# A nanobody against a Streptomyces activator domain

A tyrosine stands on a helix near the start of the target chain, with a second tyrosine beside it and a histidine one turn along. The target is a bacterial transcriptional activator domain-containing protein from Streptomyces, possibly just one domain of it, and the binder is a nanobody.

Target sequence: MPYLYYAVHKYPLRERFVWLLMLALYRSDRGNEALTVYADHRSRVVRELGAEPGQALRALQGRLLLQDPQLMVLSTLRQDSGAAGGPPTPFPESPLARQSPLR

Starting nanobody: QVQLQESGGGLVQAGGSLRLSCAASGTISSIHSMGWYRQAPGKEREFVATIYSIGFTYYADSVKGRFTISRDNAKNTVYLQMNSLKPEDTAVYYCAVKDFDRSSGFKITEYWGQGTQVTVSS

Modelled complex:
Amino acid sequence: MPYLYYAVHKYPLRERFVWLLMLALYRSDRGNEALTVYADHRSRVVRELGAEPGQALRALQGRLLLQDPQLMVLSTLRQDSGAAGGPPTPFPESPLARQSPLR
Amino acid sequence: QVQLQESGGGLVQAGGSLRLSCAASGTISSIHSMGWYRQAPGKEREFVATIYSIGFTYYADSVKGRFTISRDNAKNTVYLQMNSLKPEDTAVYYCAVKDFDRSSGFKITEYWGQGTQVTVSS
């Protein structure tokens, strides 16, 4: 978990790192902290890019609020390279470019 | 609303130490993080250190190993222990607090202190 905080701080607009951190916190019985991580990221994206977070993060936030039990067993391996959570650099472009398809 | 009171700045010789404090008061919901930023004359404000509510810390590369951030949860106070100070550390140091409020739509509000001057002489 410390490495995920480091990754998010170093690369704050890389939403795959934010997604992984939120999930790790939820799995550690720290769901409230996961929600604060999302809120901090949203504030940054709105302020810096005039945009909302991508669909993958918004969906995860919704599942955290519902305490979705499937999150305890969800694979973090990339099974579908077309998903918003994509490759090791999941946002090679700005989050704004990805945000257009995620209405 | 959250009010921040910084203290501990001053003039110190190179190689010396200072300890900054920042106390948060007022209407606090749930602190996400507390941290320090600095701004030297003619430069942009830069990140120094942060401590998250769950205890993890992160430092700018320029201060790593010399500065230590810590907090007292009972007092809502964050500290910055600054050792091995260099003239390049001369700046106004600002405390920042991110407060999370579930009742206001899961929002983060960022609060800033007025700043405290740190001057490191050669």

All structures and effects here come from computation, not experiment. Residues are numbered sequentially along each chain, with no antibody numbering scheme. Each variant carries mutations in the binder and is compared with the parent, the best design up to that point.

The binder's CDR2 loop starts out against the target's aromatic patch of Tyr5, Tyr6 and His9. CDR1 and CDR3 meet a helical stretch running from target Asn32 to Asp40.

## Hydrophobic contacts in CDR3 and CDR2

Does p.Phe106Tyr reduce the binder's affinity for the target?

Yes, predicted affinity decreases. In the parent, CDR3 residue Phe106 rests against target Leu65, while the variant cannot be placed on the target with confidence. Tyrosine adds only a hydroxyl, so this greasy contact may have no room or partner for a polar group.

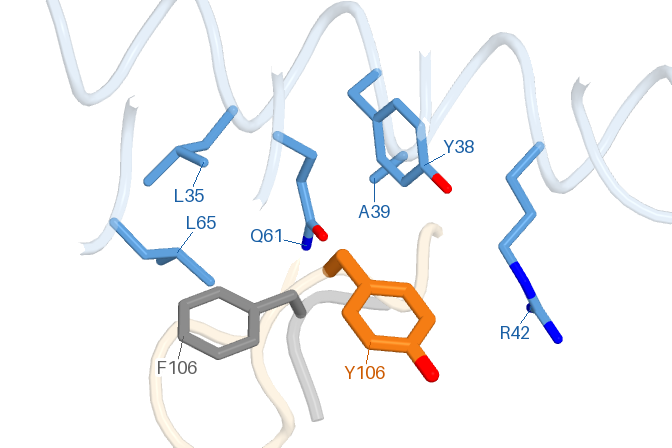
Binder p.Phe106Tyr is overlaid on the parent's pose near target Leu35, Tyr38 and Leu65, with the old side chain gray, the new one orange and target residues blue. These views use one predicted model apiece and draw its polar contacts as dashes; the discussion ignores those that don't recur across predictions.

Is p.Ile54Ser a better binder, a worse one or an equivalent one?

A worse binder, by prediction. Ile54 in CDR2 lies against target Tyr5 and Glu33, and with serine there is no reliable model of the complex. A small, polar side chain probably cannot cover the tyrosine ring as isoleucine does.

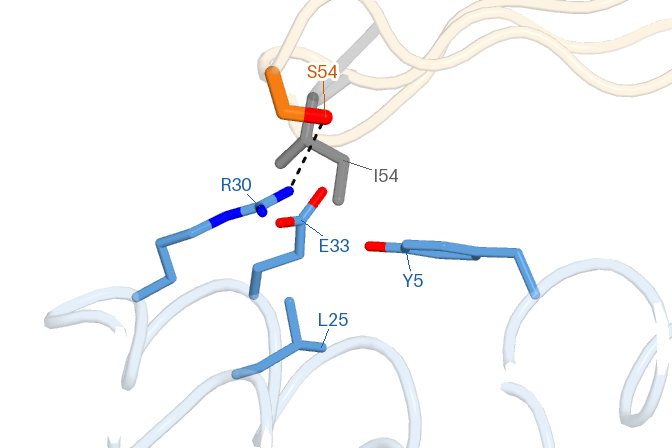
Binder p.Ile54Ser is shown with target Tyr5, Leu25, Arg30 and Glu33.

Does p.Ile108Val make this binder stickier to the target?

No, it is predicted to be about equally sticky. At this CDR3 position, valine touches target Ala39 and Asp40 just as isoleucine does, so the extra carbon seems to add little. The parent keeps Ile108.

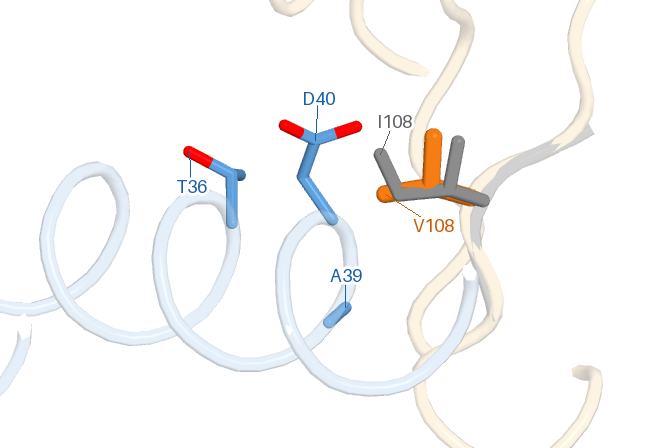
Binder p.Ile108Val is shown with target Thr36, Ala39 and Asp40.

Does p.Ile108Met weaken binding?

Yes, the prediction is that it does. Isoleucine's fit against target Ala39 and Asp40 gives way to an uncertain pose. Methionine is also hydrophobic, but it is long and flexible, whereas isoleucine and valine branch close to the backbone. That compact shape may be what suits this spot.

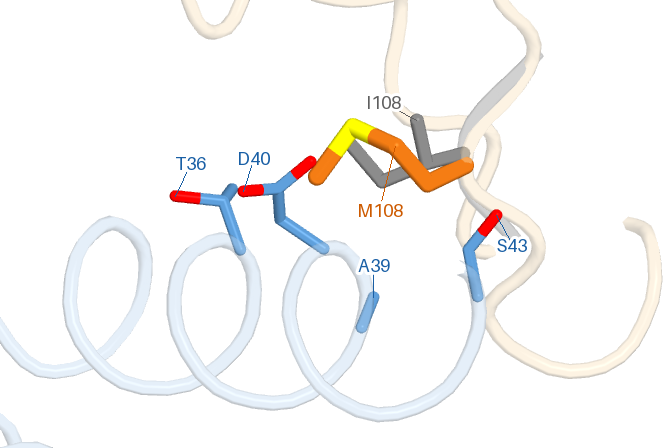
Binder p.Ile108Met is overlaid on the parent's pose beside target Ala39, Asp40 and Ser43.

## The target's N-terminus and the area around Asn32

What is the likely effect of p.Phe56Ile + p.Asp101Ser + p.Ser104Gly?

Likely a gain in predicted binding, and this variant becomes the parent. Ile56 in CDR2 covers the same target residues as phenylalanine, Met1, Pro2 and Tyr5, so a ring is not required there. CDR3 positions 101 and 104 make no lasting contact before or after, although removing a charge and adding a glycine could alter the loop's behavior. The contacts do not explain the gain, and no single mutation can be credited.

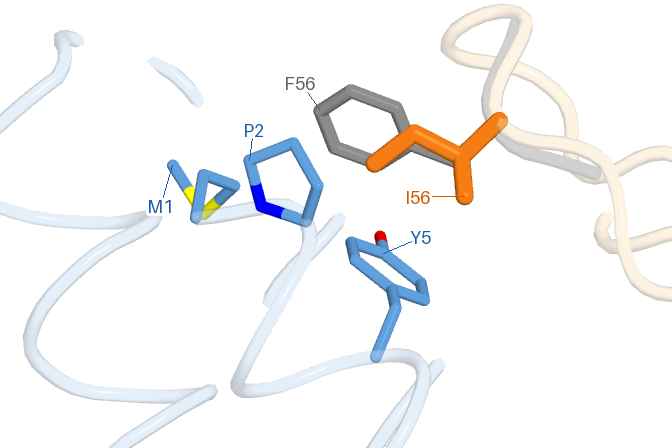
Binder p.Phe56Ile is shown with target Met1, Pro2 and Tyr5.

What would you expect from p.Arg102Tyr?

Expect much weaker binding. Arg102 in CDR3 hydrogen-bonds to target Asn32, and the tyrosine variant finds no dependable pose. Arginine offers several hydrogen-bond donors at the end of a flexible chain, an arrangement that a stiff ring with one hydroxyl probably cannot reproduce.

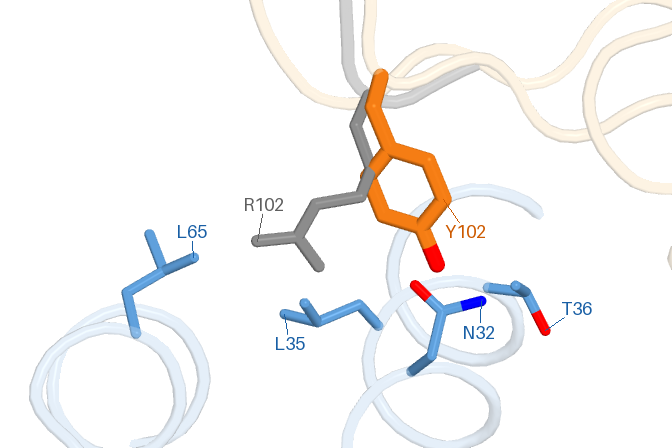
Binder p.Arg102Tyr is overlaid on the parent's pose near target Asn32, Leu35 and Thr36.

Does p.Ser30Asn + p.Arg102Lys + p.Ile108Leu reduce affinity?

Yes, predicted affinity drops sharply. In the parent, Ser30 of CDR1 grazes target Asn32, Arg102 hydrogen-bonds to it, and Ile108 sits on target Ala39 and Asp40. The variant has no convincing docked structure, although each swap is chemically mild. Lysine's shorter reach or leucine's different branching could matter, but their effects cannot be separated from each other or from the asparagine.

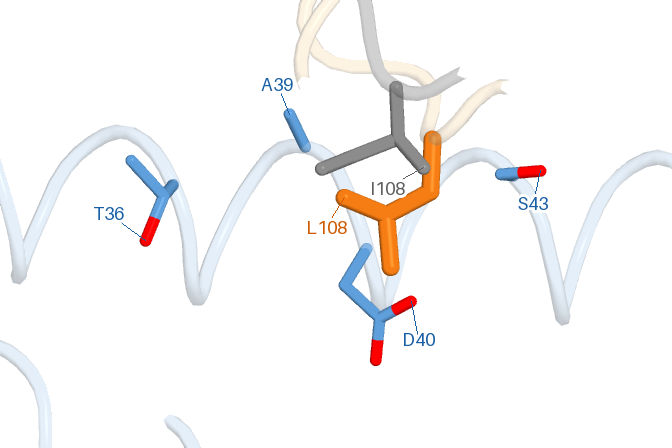
Binder p.Ile108Leu is overlaid on the parent's pose beside target Thr36, Ala39 and Asp40.

## CDR2 against Tyr5 and His9

How does p.Tyr52Ile compare with the parent: better, worse or equivalent?

It is a far worse binder in the prediction. Binder Tyr52 leans on target Tyr5 and hydrogen-bonds to His9, while isoleucine leaves the pose unresolved. Hydrophobicity alone seems insufficient here, perhaps because the flat ring fits between the target's aromatic residues in a way a branched chain cannot.

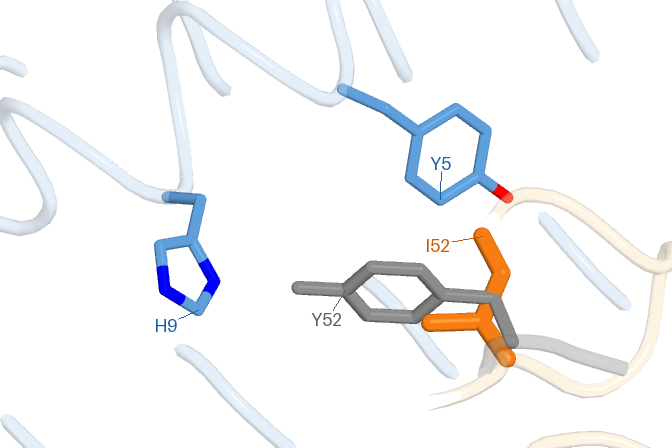
Binder p.Tyr52Ile is overlaid on the parent's pose with target Tyr5 and His9.

Does p.Thr50Ile + p.Tyr52Trp + p.Ile56Leu make the binder stickier?

No, it is predicted to be much less sticky. All three positions are in CDR2. In the parent, Thr50 brushes target His9, Tyr52 meets Tyr5 and His9, and Ile56 covers Met1, Pro2 and Tyr5. No trustworthy complex emerges for the variant. Tryptophan and the larger residue at 50 might crowd the patch, though the loss cannot be pinned on one mutation.

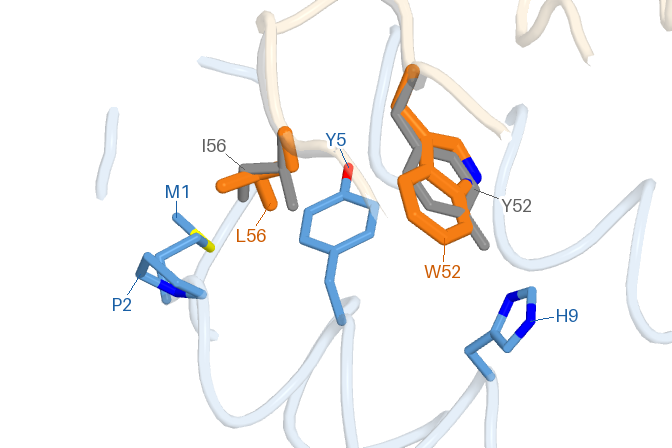
Binder p.Tyr52Trp and p.Ile56Leu are overlaid on the parent's pose with target Met1, Pro2, Tyr5 and His9.

## The helix around Thr36

Does p.Phe100Ser weaken binding?

Yes, and the predicted loss is large. Phe100 in CDR3 spreads across target Leu35, Thr36 and Ala39, and with serine the binder's placement becomes uncertain. Those target residues form a mostly nonpolar surface, which serine is probably too small and polar to cover.

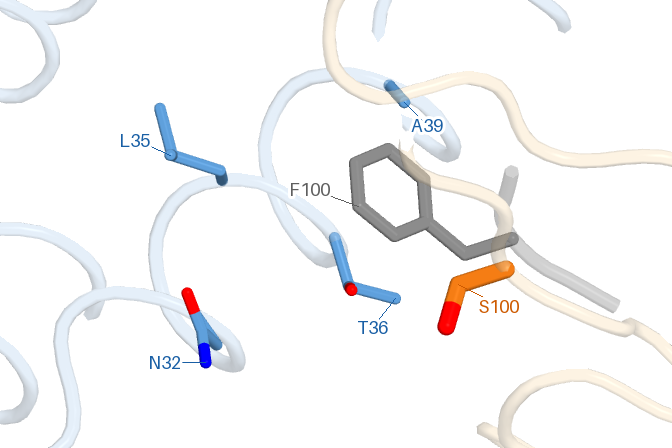
Binder p.Phe100Ser is shown with target Asn32, Leu35, Thr36 and Ala39.

What is p.Ser30Tyr likely to do?

It likely brings a gain in modelled binding, and it joins the parent. Serine at this CDR1 position only skims target Asn32. Tyrosine lies along Asn32, Glu33 and Thr36 and forms a hydrogen bond to Glu33. The benefit plausibly comes from a side chain long enough to reach the helix, with a ring for packing and a hydroxyl suited to a carboxylate.

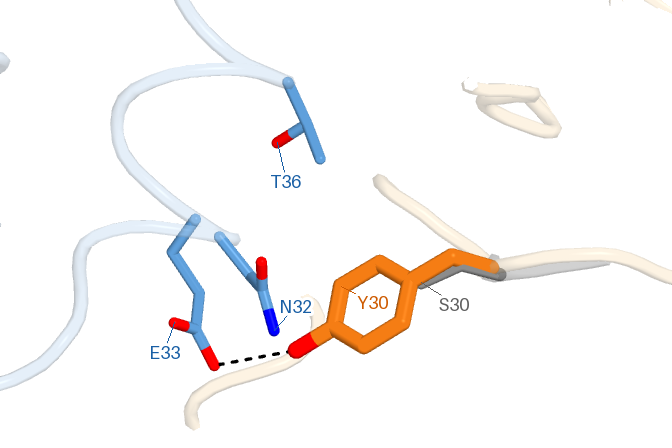
Binder p.Ser30Tyr is shown with target Asn32, Glu33 and Thr36.

## Across the aromatic patch and the Thr36 helix

What would you expect if p.Tyr58Ile were applied to the binder?

Expect much stronger binding, and the mutation is carried forward. Tyr58 in CDR2 contacts target Tyr6 and His9. Isoleucine keeps both contacts and adds Tyr5, suggesting that a compact hydrophobic side chain nestles better among the three rings. Binder Tyr52 meanwhile loses its hydrogen bond to His9, so that bond appears dispensable, at least with Ile58 present.

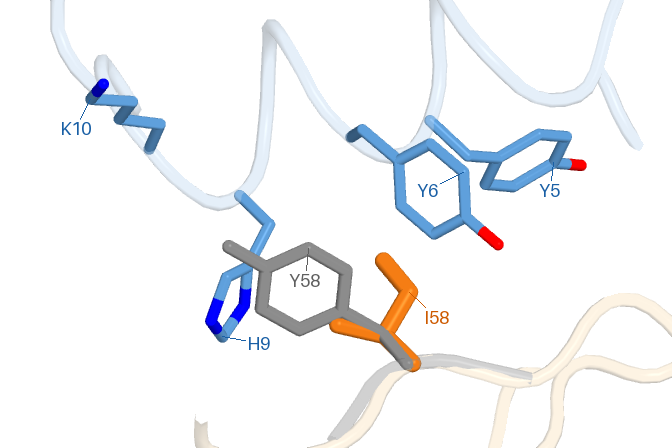
Binder p.Tyr58Ile is shown with target Tyr5, Tyr6, His9 and Lys10.

Does p.Ile54Leu + p.Phe100Asn + p.Arg102Tyr reduce affinity?

Yes, computed affinity falls steeply. Leu54 retains isoleucine's contacts with target Arg30 and Glu33 but lets go of Tyr5. Asn100 touches and hydrogen-bonds to target Thr36, giving up Leu35 and Ala39, and Tyr102 has no stable contact to replace the bond to Asn32.

CDR1 loosens too. Binder Tyr30 comes off target Thr36, and binder His32 loses its hydrogen bond to Thr36 and its contact with Val37. Binder Phe106 picks up target Leu35, evidently too little to compensate. The p.Arg102Tyr mutation is already unfavorable alone in an earlier parent, but all three may contribute.

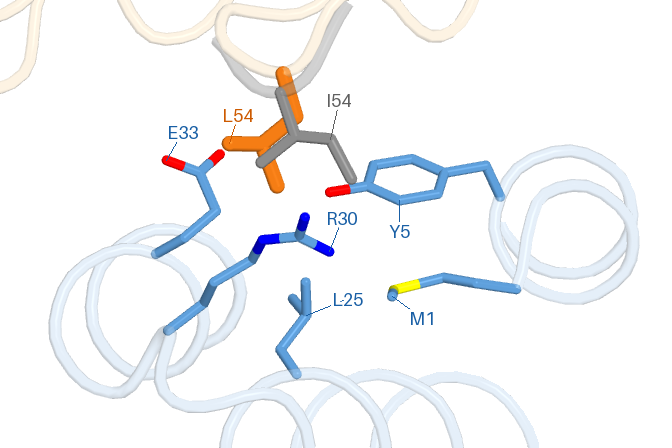
Binder p.Ile54Leu is shown with target Tyr5, Arg30 and Glu33.

Is the binder better, worse or equivalent with p.Ile58Asp?

Far worse, according to the prediction. Ile58 fits against target Tyr5, Tyr6 and His9, whereas the aspartate variant settles into no clear pose. A carboxylate is costly to take out of water, and these rings probably offer little in return.

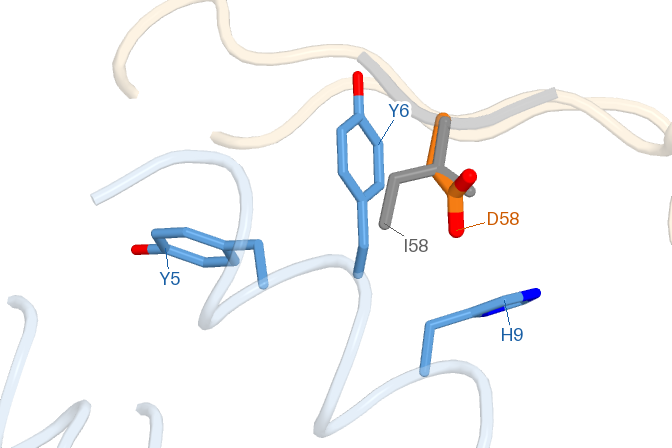
Binder p.Ile58Asp is overlaid on the parent's pose with target Tyr5, Tyr6 and His9.

Does p.Phe100Asp make the binder stickier?

No, it is modelled as far less sticky. Aspartate touches target Thr36 and hydrogen-bonds to it, but misses phenylalanine's other partners, Leu35 and Ala39. The hydrogen bonds from binder His32 to target Thr36 and from Arg102 to Asn32 also disappear, as does the contact of Phe106 with Leu65. The ring at 100 seems to hold its neighbors in place, a role that one new hydrogen bond does not fill.

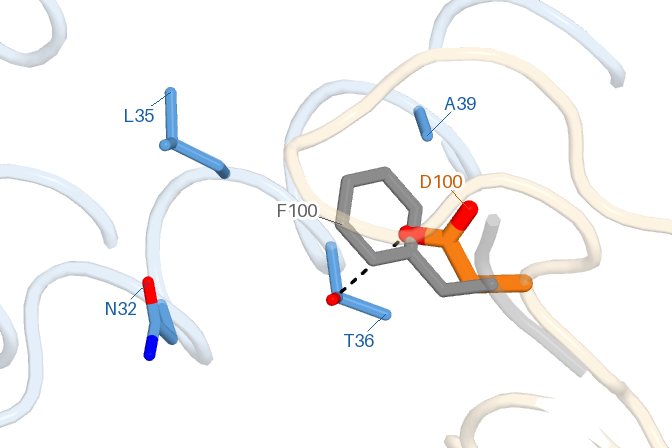
Binder p.Phe100Asp is shown with target Asn32, Leu35, Thr36 and Ala39.

Does p.Tyr30Ser + p.Tyr52Pro + p.Phe100Trp weaken binding?

Yes, predicted binding is much weaker. The parent uses Tyr30 against target Glu33 and Thr36, Tyr52 against Tyr5, and Phe100 against Leu35, Thr36 and Ala39. The variant yields no credible pose. Serine undoes a favorable mutation, and proline removes a ring while constraining the CDR2 backbone. With those changes alongside it, tryptophan's own effect at 100 remains unknown.

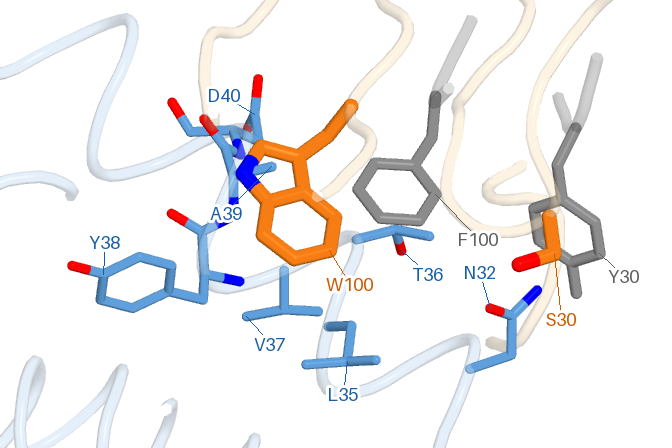
Binder p.Phe100Trp and p.Tyr30Ser are overlaid on the parent's pose along the target helix from Asn32 to Asp40.

## What the target wants from a binder

The best design carries p.Ser30Tyr + p.Phe56Ile + p.Tyr58Ile + p.Asp101Ser + p.Ser104Gly. It is predicted to bind far better than the starting nanobody, and its interface is modelled with confidence.

Final sequence: QVQLQESGGGLVQAGGSLRLSCAASGTISYIHSMGWYRQAPGKEREFVATIYSIGITIYADSVKGRFTISRDNAKNTVYLQMNSLKPEDTAVYYCAVKDFSRSGGFKITEYWGQGTQVTVSS

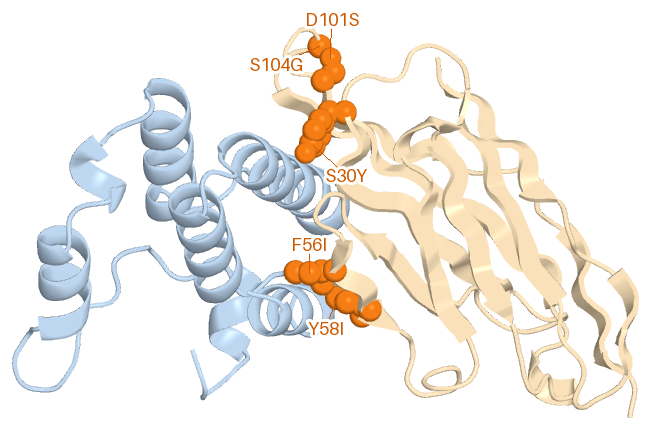
The final complex is shown with the target pale blue, the binder pale orange and the side chains that differ from the start as orange spheres.

At the target's aromatic patch, the predictions favor close hydrophobic packing, with binder Tyr52, Ile54, Ile56 and Ile58 all touching target Tyr5. Position 52 appears to need its ring, while 58 does much better with isoleucine than with tyrosine.

Along the helix around target Thr36, they favor phenylalanine at binder position 100, tyrosine at 30 to reach Glu33, arginine at 102 for Asn32, and isoleucine or valine at 108. Beside that helix, phenylalanine at 106 suits target Leu65.

Other contacts are present but never varied, so their importance is untested. Binder His32 hydrogen-bonds to target Thr36, framework Phe47 rests on His9, and the backbone of Thr57 bonds to Tyr6. Binder Lys98 forms a salt bridge with target Asp40, though it also lies near the like charge of Arg44.

The predictions argue against serine at 54 or 100, aspartate at 58 or 100, isoleucine at 52, tyrosine at 102 or 106, and methionine at 108. Above all, they favor keeping the target's nonpolar surfaces covered by well-fitting side chains over trading that cover for a hydrogen bond.